# A Nanobody on the Mixed Surface of an Oxidase-Family Domain

The surface covered by this binder is a patchwork. Greasy side chains from a helix and a neighboring loop form its middle, acidic residues lie beside them, and basic residues from other loops stand toward one edge. It belongs to the pyridoxamine 5'-phosphate oxidase N-terminal domain-containing protein of *Salibacterium salarium*. The binder is a nanobody, a single antibody domain that reaches its target mainly through three loops, CDR1, CDR2 and CDR3.

Every structure and outcome below was computed, not measured; the effects are plausible model predictions that no experiment has confirmed.

Target sequence: MANKIETSLSNELLTLLRQERYVSLSTVDHETDAPSVSAISWLYALDQDTIRFSVESRSSILDNLKKNDNLVITFIGNGSTYAISGRGVILSEEIENMPIKLALIECSVDEVKDIMFYGARMIREPEFEKMYDAEAAVKLDNQVMDAMKRASSG

Starting binder sequence: QVQLVESGGGLVQAGGSLRLSCGASGTDDYILGTGWYRQASGKQRELVASIIGSTLTSYADSVKGRFTISRDNAKNTVYLQMNSLKPEDTAVYYCKAAVFHDDNVGFYWGQGTQVTVSS

Predicted starting complex, target first:
Amino acid sequence: MANKIETSLSNELLTLLRQERYVSLSTVDHETDAPSVSAISWLYALDQDTIRFSVESRSSILDNLKKNDNLVITFIGNGSTYAISGRGVILSEEIENMPIKLALIECSVDEVKDIMFYGARMIREPEFEKMYDAEAAVKLDNQVMDAMKRASSG
Amino acid sequence: QVQLVESGGGLVQAGGSLRLSCGASGTDDYILGTGWYRQASGKQRELVASIIGSTLTSYADSVKGRFTISRDNAKNTVYLQMNSLKPEDTAVYYCKAAVFHDDNVGFYWGQGTQVTVSS
């Protein structure tokens, strides 16, 4: 039996996606049209229909989205695994006043699926740690998250 | 492949200054951030200073006001200016860089450079 399909984020998922967390981002490779997958963490849900994320400005993700704006965000949380399908618009190729060159993408949510396989639930969520100065990492993460929250919609 | 090259170590009297350099050899590599670490004989390696981009800096309490980390993007090089050196600063100094290369970020260590501060 297929899991339920929604057209916007539930309140539970909205809450989960308002903190930095590990997610997979799938885009269509601009040269091969094959699936392209990257892990990201700088992601923030503005509301039930809108998710923002940041990637390095030189990332091929920008080239992929310029050719095909379809994307999928996949993450583990809330006892399950979810896939969010949407369309990404590049709001900025370089966010102003950042210590590194970062792009800002806004995703319009089209579909939210619980994709957990039959008869199972997730009992642990992935954890990660930054491999550089922890104090600098917190400062950078805060700057990126603040920039995503404050930026104007295009 | 990304290779980090450190220089600038040596012997100096207490109160003196040294400037360490850490540069990447690859022409297409973009350094996102760099940390300087040090390891004194018989001690754990510790973070001394870090810089993300060219503006986001952090320092260990033991070196604040004496050491300054900076970056020259044109030379793809990060510097650690060490002033008012003390015998306690004696250590092997290592740079560690986060480098964006081929849509990935890798972390790389330099080979280390000895700093010796005589009393």

Residues are numbered sequentially along each chain. In the starting model, the binder's I52 and L56, both in CDR2, covered the target's apolar patch: I52 lay against Y132, A136 and L140, and L56 against P99, A136, K139 and L140. Nearby, S50 and S58 hydrogen-bonded to the acidic D133, and S58 also to E135. From CDR3, F107 met M131 and Y132, F100 met E56 and R58, D103 hydrogen-bonded to S60, and K96 to the backbone of M131. Y30 in CDR1 rested on R58, and framework residue L47 touched D133.

Each trial changed the incumbent, the best design so far, and was compared with it.

## Trial 1: D28I

Trial 1 evaluated D28I. This binder was predicted to bind far more weakly than the incumbent, which was kept. D28, in CDR1, had no steady contact with the target, and the model could not place the I28 variant reliably. The contacts therefore do not explain the fall. Exchanging a charged side chain for an oily one may have been unfavorable here, but that is only an inference.

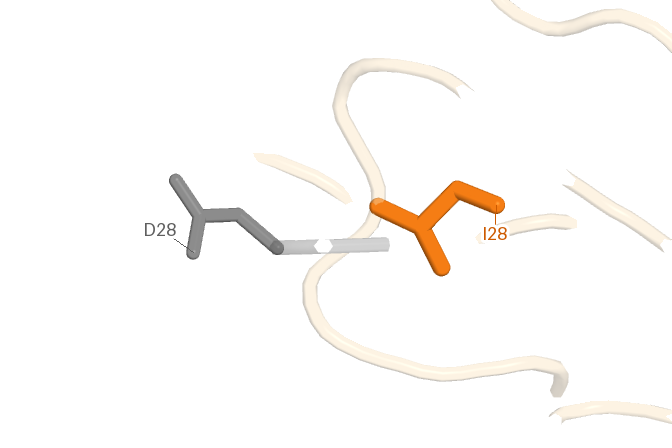
D28I, with the old side chain in gray and the new one in orange, laid onto the earlier design's pose; no target residue, which would be blue, is close enough to be drawn. The close-ups each come from a single predicted structure, whose polar contacts are dashed; a bond that most other predictions lack is treated as absent in the text.

## Trial 2: I52P

With I52P, the association of this binder with the target seemed, in the prediction, to deteriorate sharply. The incumbent stayed. I52 had filled a central place in CDR2, against the target's Y132, A136 and L140. No dependable placement emerged for P52. Proline has a smaller side chain and a stiffer backbone than isoleucine, and either difference could have disturbed this apolar contact.

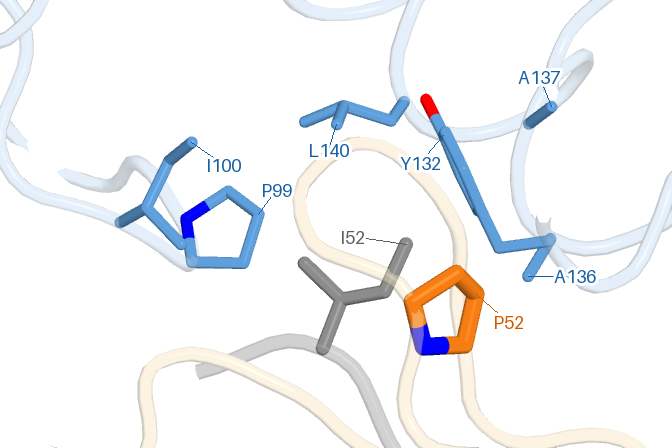
I52P laid onto the earlier design's pose, near target residues P99, I100, Y132, A136, A137 and L140.

## Trial 3: F100W

For the F100W variant, we would expect binding to be on par with the incumbent's; the design was left unchanged. F100, in CDR3, had touched the target's E56 and R58. W100 kept the contact with E56 but lost the one with R58, and the binder's D103 no longer pressed against S60. Retaining a large aromatic side chain may have offset these modest losses.

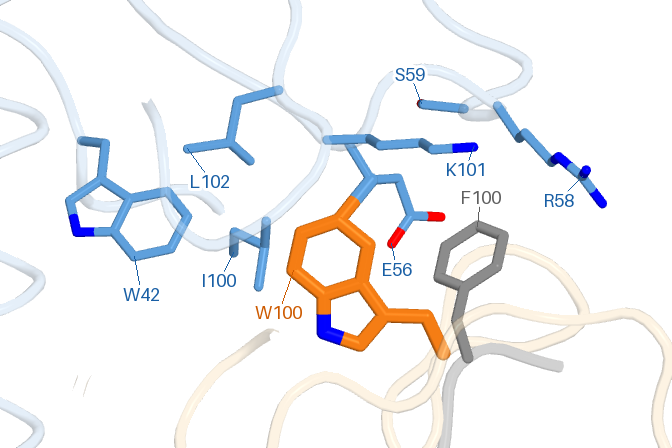
F100W in CDR3, with target residues W42, E56, R58, S59, I100, K101 and L102.

## Trial 4: F107L

According to the prediction, F107L made the binder worse at holding the target, so F107 was retained. This CDR3 residue had set its ring against the target's M131 and Y132. The model gave no trustworthy arrangement for L107. Leucine is apolar but has no aromatic ring, and that loss may have weakened the contact.

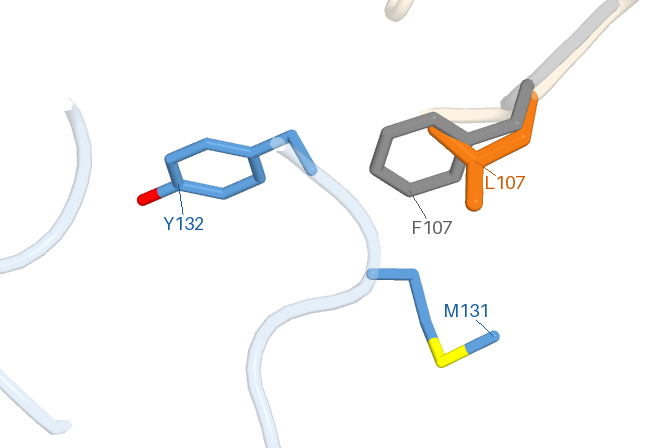
F107L in CDR3, facing target residues M131 and Y132.

## Trial 5: L56S

Trial 5 evaluated L56S. This binder was predicted to bind far more weakly than the incumbent, which again stood. L56, in CDR2, had lain across the target's P99, A136, K139 and L140. The S56 variant could not be positioned with confidence. Serine is small and polar, so it probably could not replace the apolar cover that leucine gave this patch.

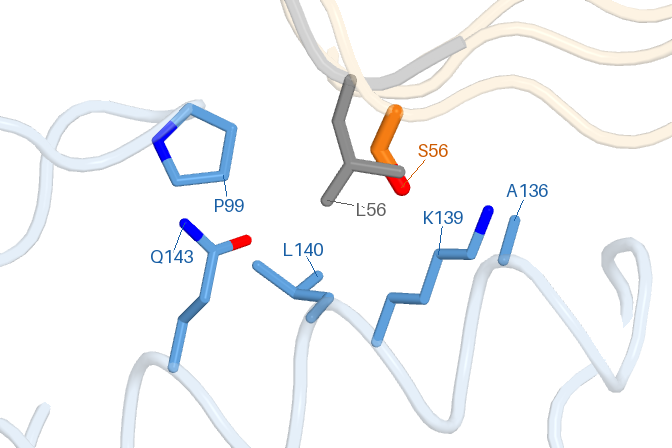
L56S in CDR2, beside target residues P99, A136, K139, L140 and Q143.

## Trial 6: F107W

With F107W, the association of this binder with the target seemed to deteriorate in the model, and F107 remained. W107 still met the target's M131 and Y132, so the local contacts survived. Elsewhere, the binder's S50 lost both its hydrogen bond to D133 and its packing there, while L56 lost touch with A136. The greater bulk of tryptophan may have disturbed these neighbors.

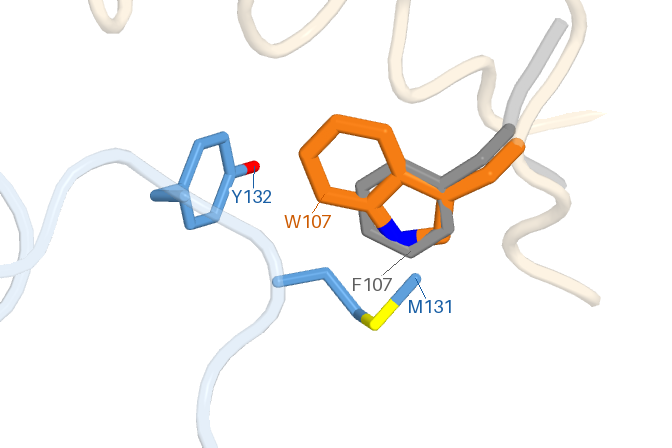
F107W in CDR3, with target residues M131 and Y132.

## Trial 7: F107I

For the F107I variant, we would expect binding to be weaker than the incumbent's. The replacement was not carried forward. F107 had rested against the target's M131 and Y132, whereas I107 received no reliable placement. Isoleucine is oily but, like leucine, lacks a ring, which again may be what this position missed.

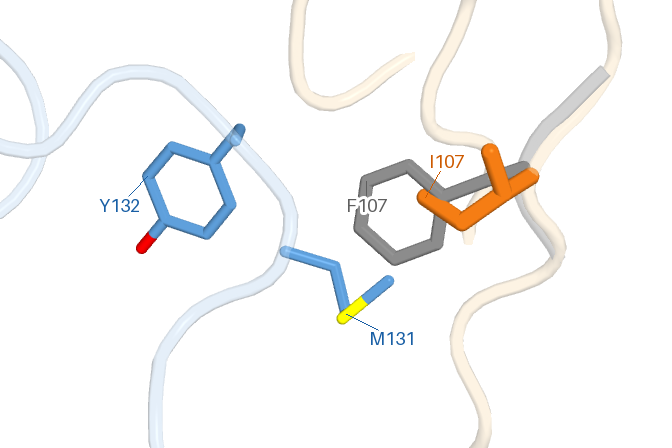
F107I in CDR3, near target residues M131 and Y132.

## Trial 8: S58N

According to the prediction, S58N made the binder better at holding the target, and it became part of the incumbent. S58, in CDR2, had hydrogen-bonded to the target's D133 and E135. N58 kept both bonds and added packing against D133. The longer, still polar side chain may suit this acidic spot.

Other contacts shifted too. Y30 gained E56, L32 gained Y132, and F100 exchanged R58 for I100, while D103 lost its packing on S60 and its bond to that residue's backbone.

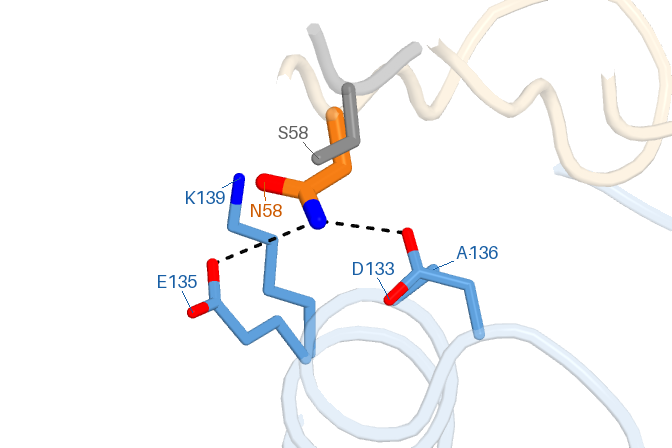
S58N in CDR2, with target residues D133, E135, A136 and K139.

## Trial 9: S50M

Trial 9 evaluated S50M. This binder was predicted to bind as strongly as the incumbent, which kept S50. In CDR2, S50 had both hydrogen-bonded to and packed against the target's D133; M50 kept only the packing. Contacts from F100 to R58 and from D103 to S60 returned, but L32 lost Y132, N58 lost its packing on D133, and F100 lost I100. These gains and losses may have roughly balanced.

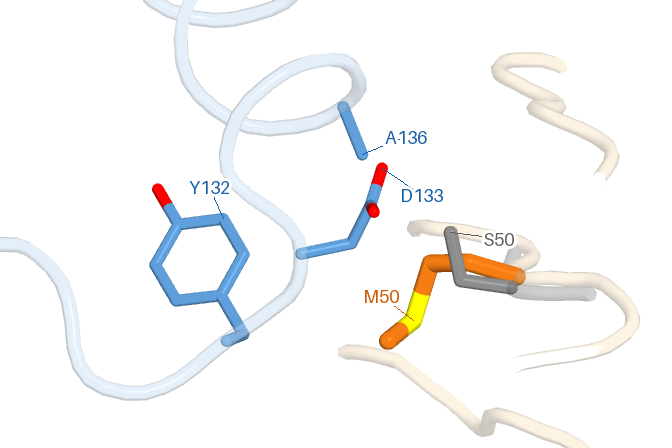
S50M in CDR2, facing target residues Y132, D133 and A136.

## Trial 10: D29R and I52P

With D29R and I52P together, the association of this binder with the target seemed, by prediction, to deteriorate sharply. Neither replacement was kept. D29, in CDR1, had only grazed the target's R58, while I52 had covered P99, Y132, A136 and L140. Neither new side chain could be placed securely. I52P alone had brought a similarly large predicted loss in the starting design, so it may account for much of this one; the effect of D29R remains unresolved.

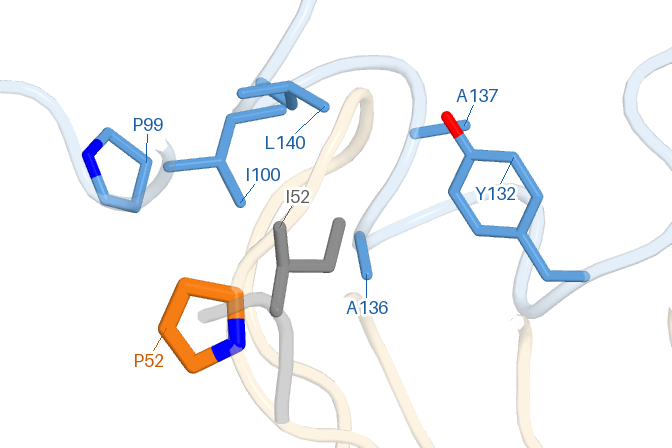
I52P from the paired variant, laid onto the earlier design's pose near target residues P99, I100, Y132, A136, A137 and L140.

## Trial 11: N58H

For the N58H variant, we would expect binding to be weaker than the incumbent's, so N58 stayed. H58 kept the hydrogen bonds to the target's D133 and E135 and the packing on D133, and even added packing on E135. The contacts thus do not explain the decline. Histidine's bulkier ring may fit less well, though the model does not show how.

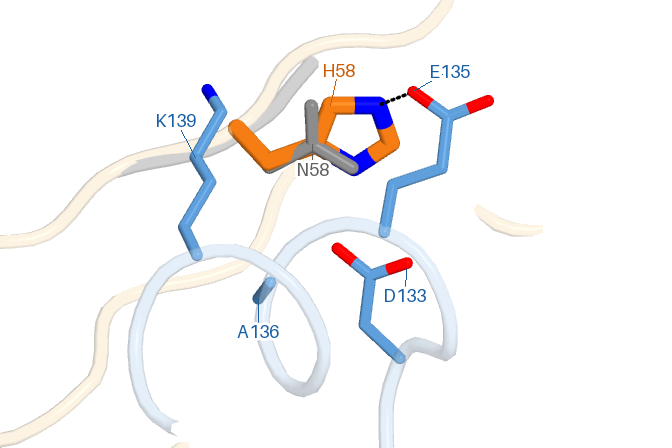
N58H in CDR2, with target residues D133, E135, A136 and K139.

## Trial 12: I52F and N58A

According to the prediction, I52F and N58A together made the binder far worse at holding the target, and both were set aside. I52 had covered the target's P99, Y132, A136 and L140; N58 had bonded to D133 and E135. No firm placement was found for F52 or A58. Alanine cannot form the side-chain hydrogen bonds of asparagine, which may have contributed, but the pair does not show how the loss was divided.

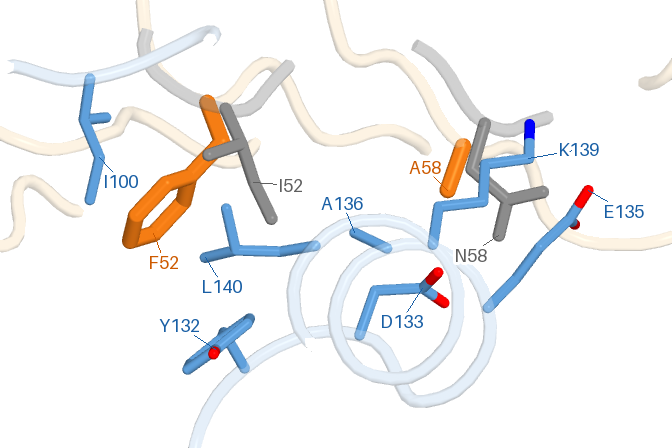
I52F and N58A in CDR2, with target residues I100, Y132, D133, E135, A136, K139 and L140.

## Trial 13: S50N

Trial 13 evaluated S50N. This binder was predicted to bind far more weakly than the incumbent, and S50 was retained. S50 had bonded to and packed against the target's D133, but N50 could not be modelled there with confidence. The contacts leave the cause open. Size alone is a poor explanation, since the longer M50 had been predicted to hold.

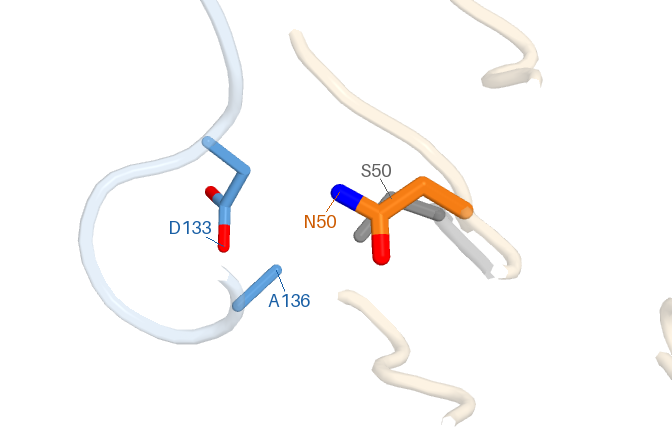
S50N in CDR2, near target residues D133 and A136.

## Trial 14: Y30R

With Y30R, the association of this binder with the target seemed to improve in the model, and R30 joined N58 in the incumbent. Y30, in CDR1, had touched the target's E56 and R58. R30 formed a salt bridge with E56 and still packed against R58, despite the like charge there. The attraction to E56 may have outweighed that repulsion.

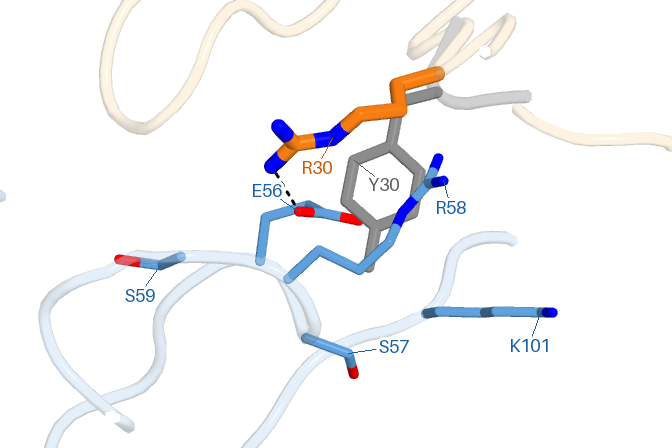
Y30R in CDR1, among target residues E56, S57, R58, S59 and K101.

## Trial 15: S54D

For the S54D variant, we would expect binding to be on par with the incumbent's; S54 was left in place. At this CDR2 position, both serine and aspartate made only slight contact with the target's P99. With so little interaction on either side of the exchange, the added charge probably had little to act on.

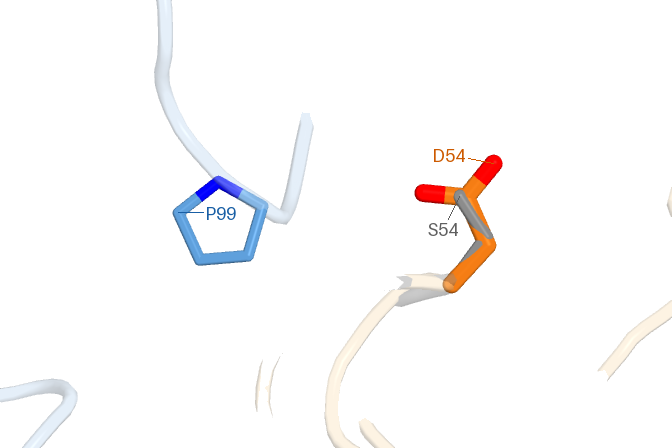
S54D in CDR2, near target residue P99.

## Trial 16: D28E and F107Y

According to the prediction, D28E and F107Y together made the binder no better or worse at holding the target, and the incumbent was unchanged. D28 had by now formed a salt bridge with the target's R58; E28 instead met R58 through a hydrogen bond from its own backbone. Y107 kept the contacts of F107 with M131 and Y132. Preserving an acid and an aromatic ring may explain the even result, though opposing effects could be hidden in the pair.

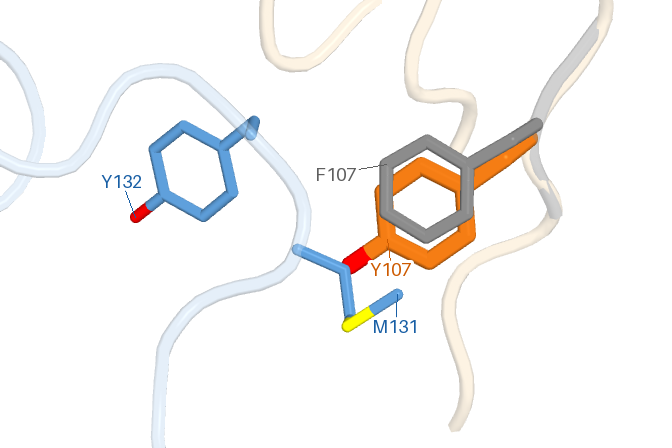
F107Y from the paired variant, with target residues M131 and Y132.

## Trial 17: G33V and S50T

Trial 17 evaluated G33V and S50T together. This binder was predicted to bind more strongly than the incumbent, and both replacements were carried forward. G33, in CDR1, had no steady target contact, whereas V33 lay against Y132. T50 kept the hydrogen bond and packing of S50 at D133 and added A136. Some contacts were lost: L32 with I100, and I52 and F107 with Y132. The added apolar surface may have helped, but the separate contributions are unknown.

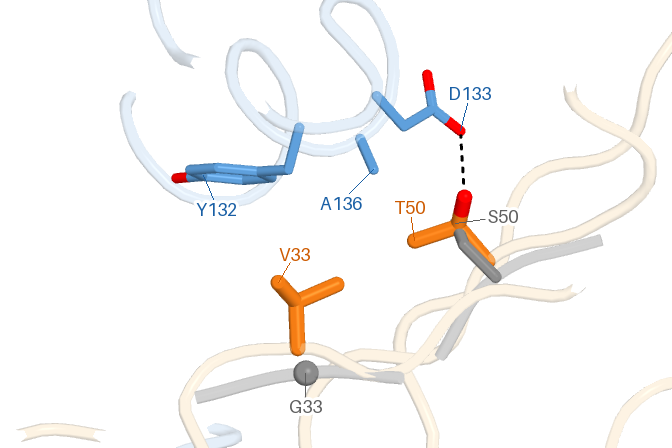
G33V and S50T, with target residues Y132, D133 and A136.

## Trial 18: L32F

With L32F, the association of this binder with the target seemed to hold in the prediction, and L32 was kept. L32, in CDR1, had touched the target's Y132; F32 also reached I100 and L140. In exchange, D28 lost its salt bridge with R58, D29 its salt bridge with K101, and D103 its hydrogen bond to S38. The broader apolar contact may have been offset by these polar losses.

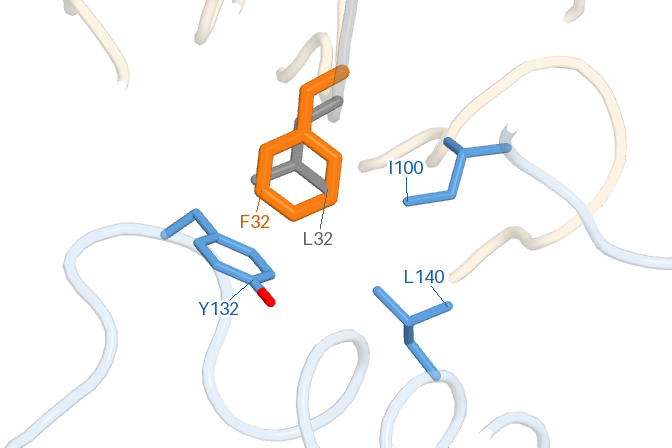
L32F in CDR1, with target residues I100, Y132 and L140.

## The final design

The overall best was the incumbent from Trial 17, carrying Y30R, G33V, S50T and S58N. It was predicted to bind far more strongly than the starting design, and its modelled interface was confident.

Final binder sequence: QVQLVESGGGLVQAGGSLRLSCGASGTDDRILVTGWYRQASGKQRELVATIIGSTLTNYADSVKGRFTISRDNAKNTVYLQMNSLKPEDTAVYYCKAAVFHDDNVGFYWGQGTQVTVSS

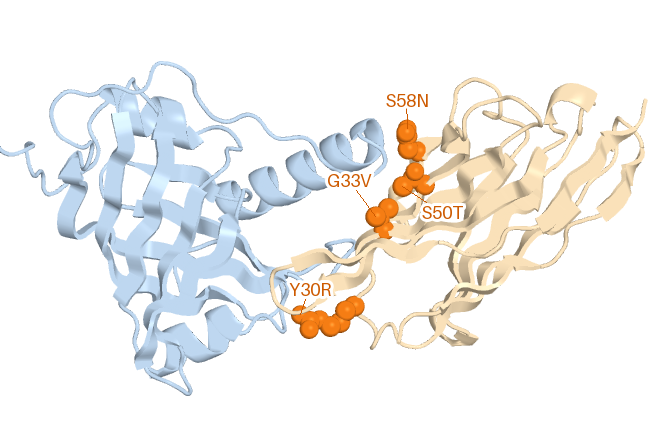
The whole final complex, with the target in pale blue, the binder in pale orange, and the side chains that differ from the start shown as orange spheres.

## What this target wants from a binder

The predictions favor an apolar center in CDR2. Leucine at position 56 and isoleucine at position 52 covered the patch around the target's P99, A136 and L140. Serine at 56 and proline at 52 are best avoided; phenylalanine at 52 was tried only alongside N58A, so its own effect is uncertain.

Beside that center, D133 and E135 favor a compact hydrogen-bonding side chain at position 58. Asparagine was preferred to serine and histidine. Position 50 was more particular than its contacts revealed: serine worked, methionine was equivalent, and asparagine was strongly disfavored. Threonine was favorable together with G33V, so neither can claim the gain alone.

In CDR3, position 107 favors phenylalanine against M131 and Y132. Leucine, isoleucine and tryptophan were all predicted to be worse, while tyrosine was tolerated alongside D28E. At position 100, phenylalanine and tryptophan were equivalent in the starting design. K96, D102 and D103 supplied polar contacts in the final model but were never varied, so their importance is untested.

Toward the charged edge, arginine at position 30 is favored for its pairing with E56. An acid at position 28 is the prudent choice near R58: isoleucine was strongly disfavored, and glutamate was tolerated alongside F107Y. D29 paired with K101 in the final model, but the effect of reversing its charge was not isolated. Positions 32 and 54 look more permissive, accepting phenylalanine and aspartate respectively without a predicted gain.

The broader lesson is to match each part of this mixed surface: apolar side chains over the center, compact polar ones beside the acids, and charges opposite their partners. A longer contact list alone is not a reliable guide, as N58H showed.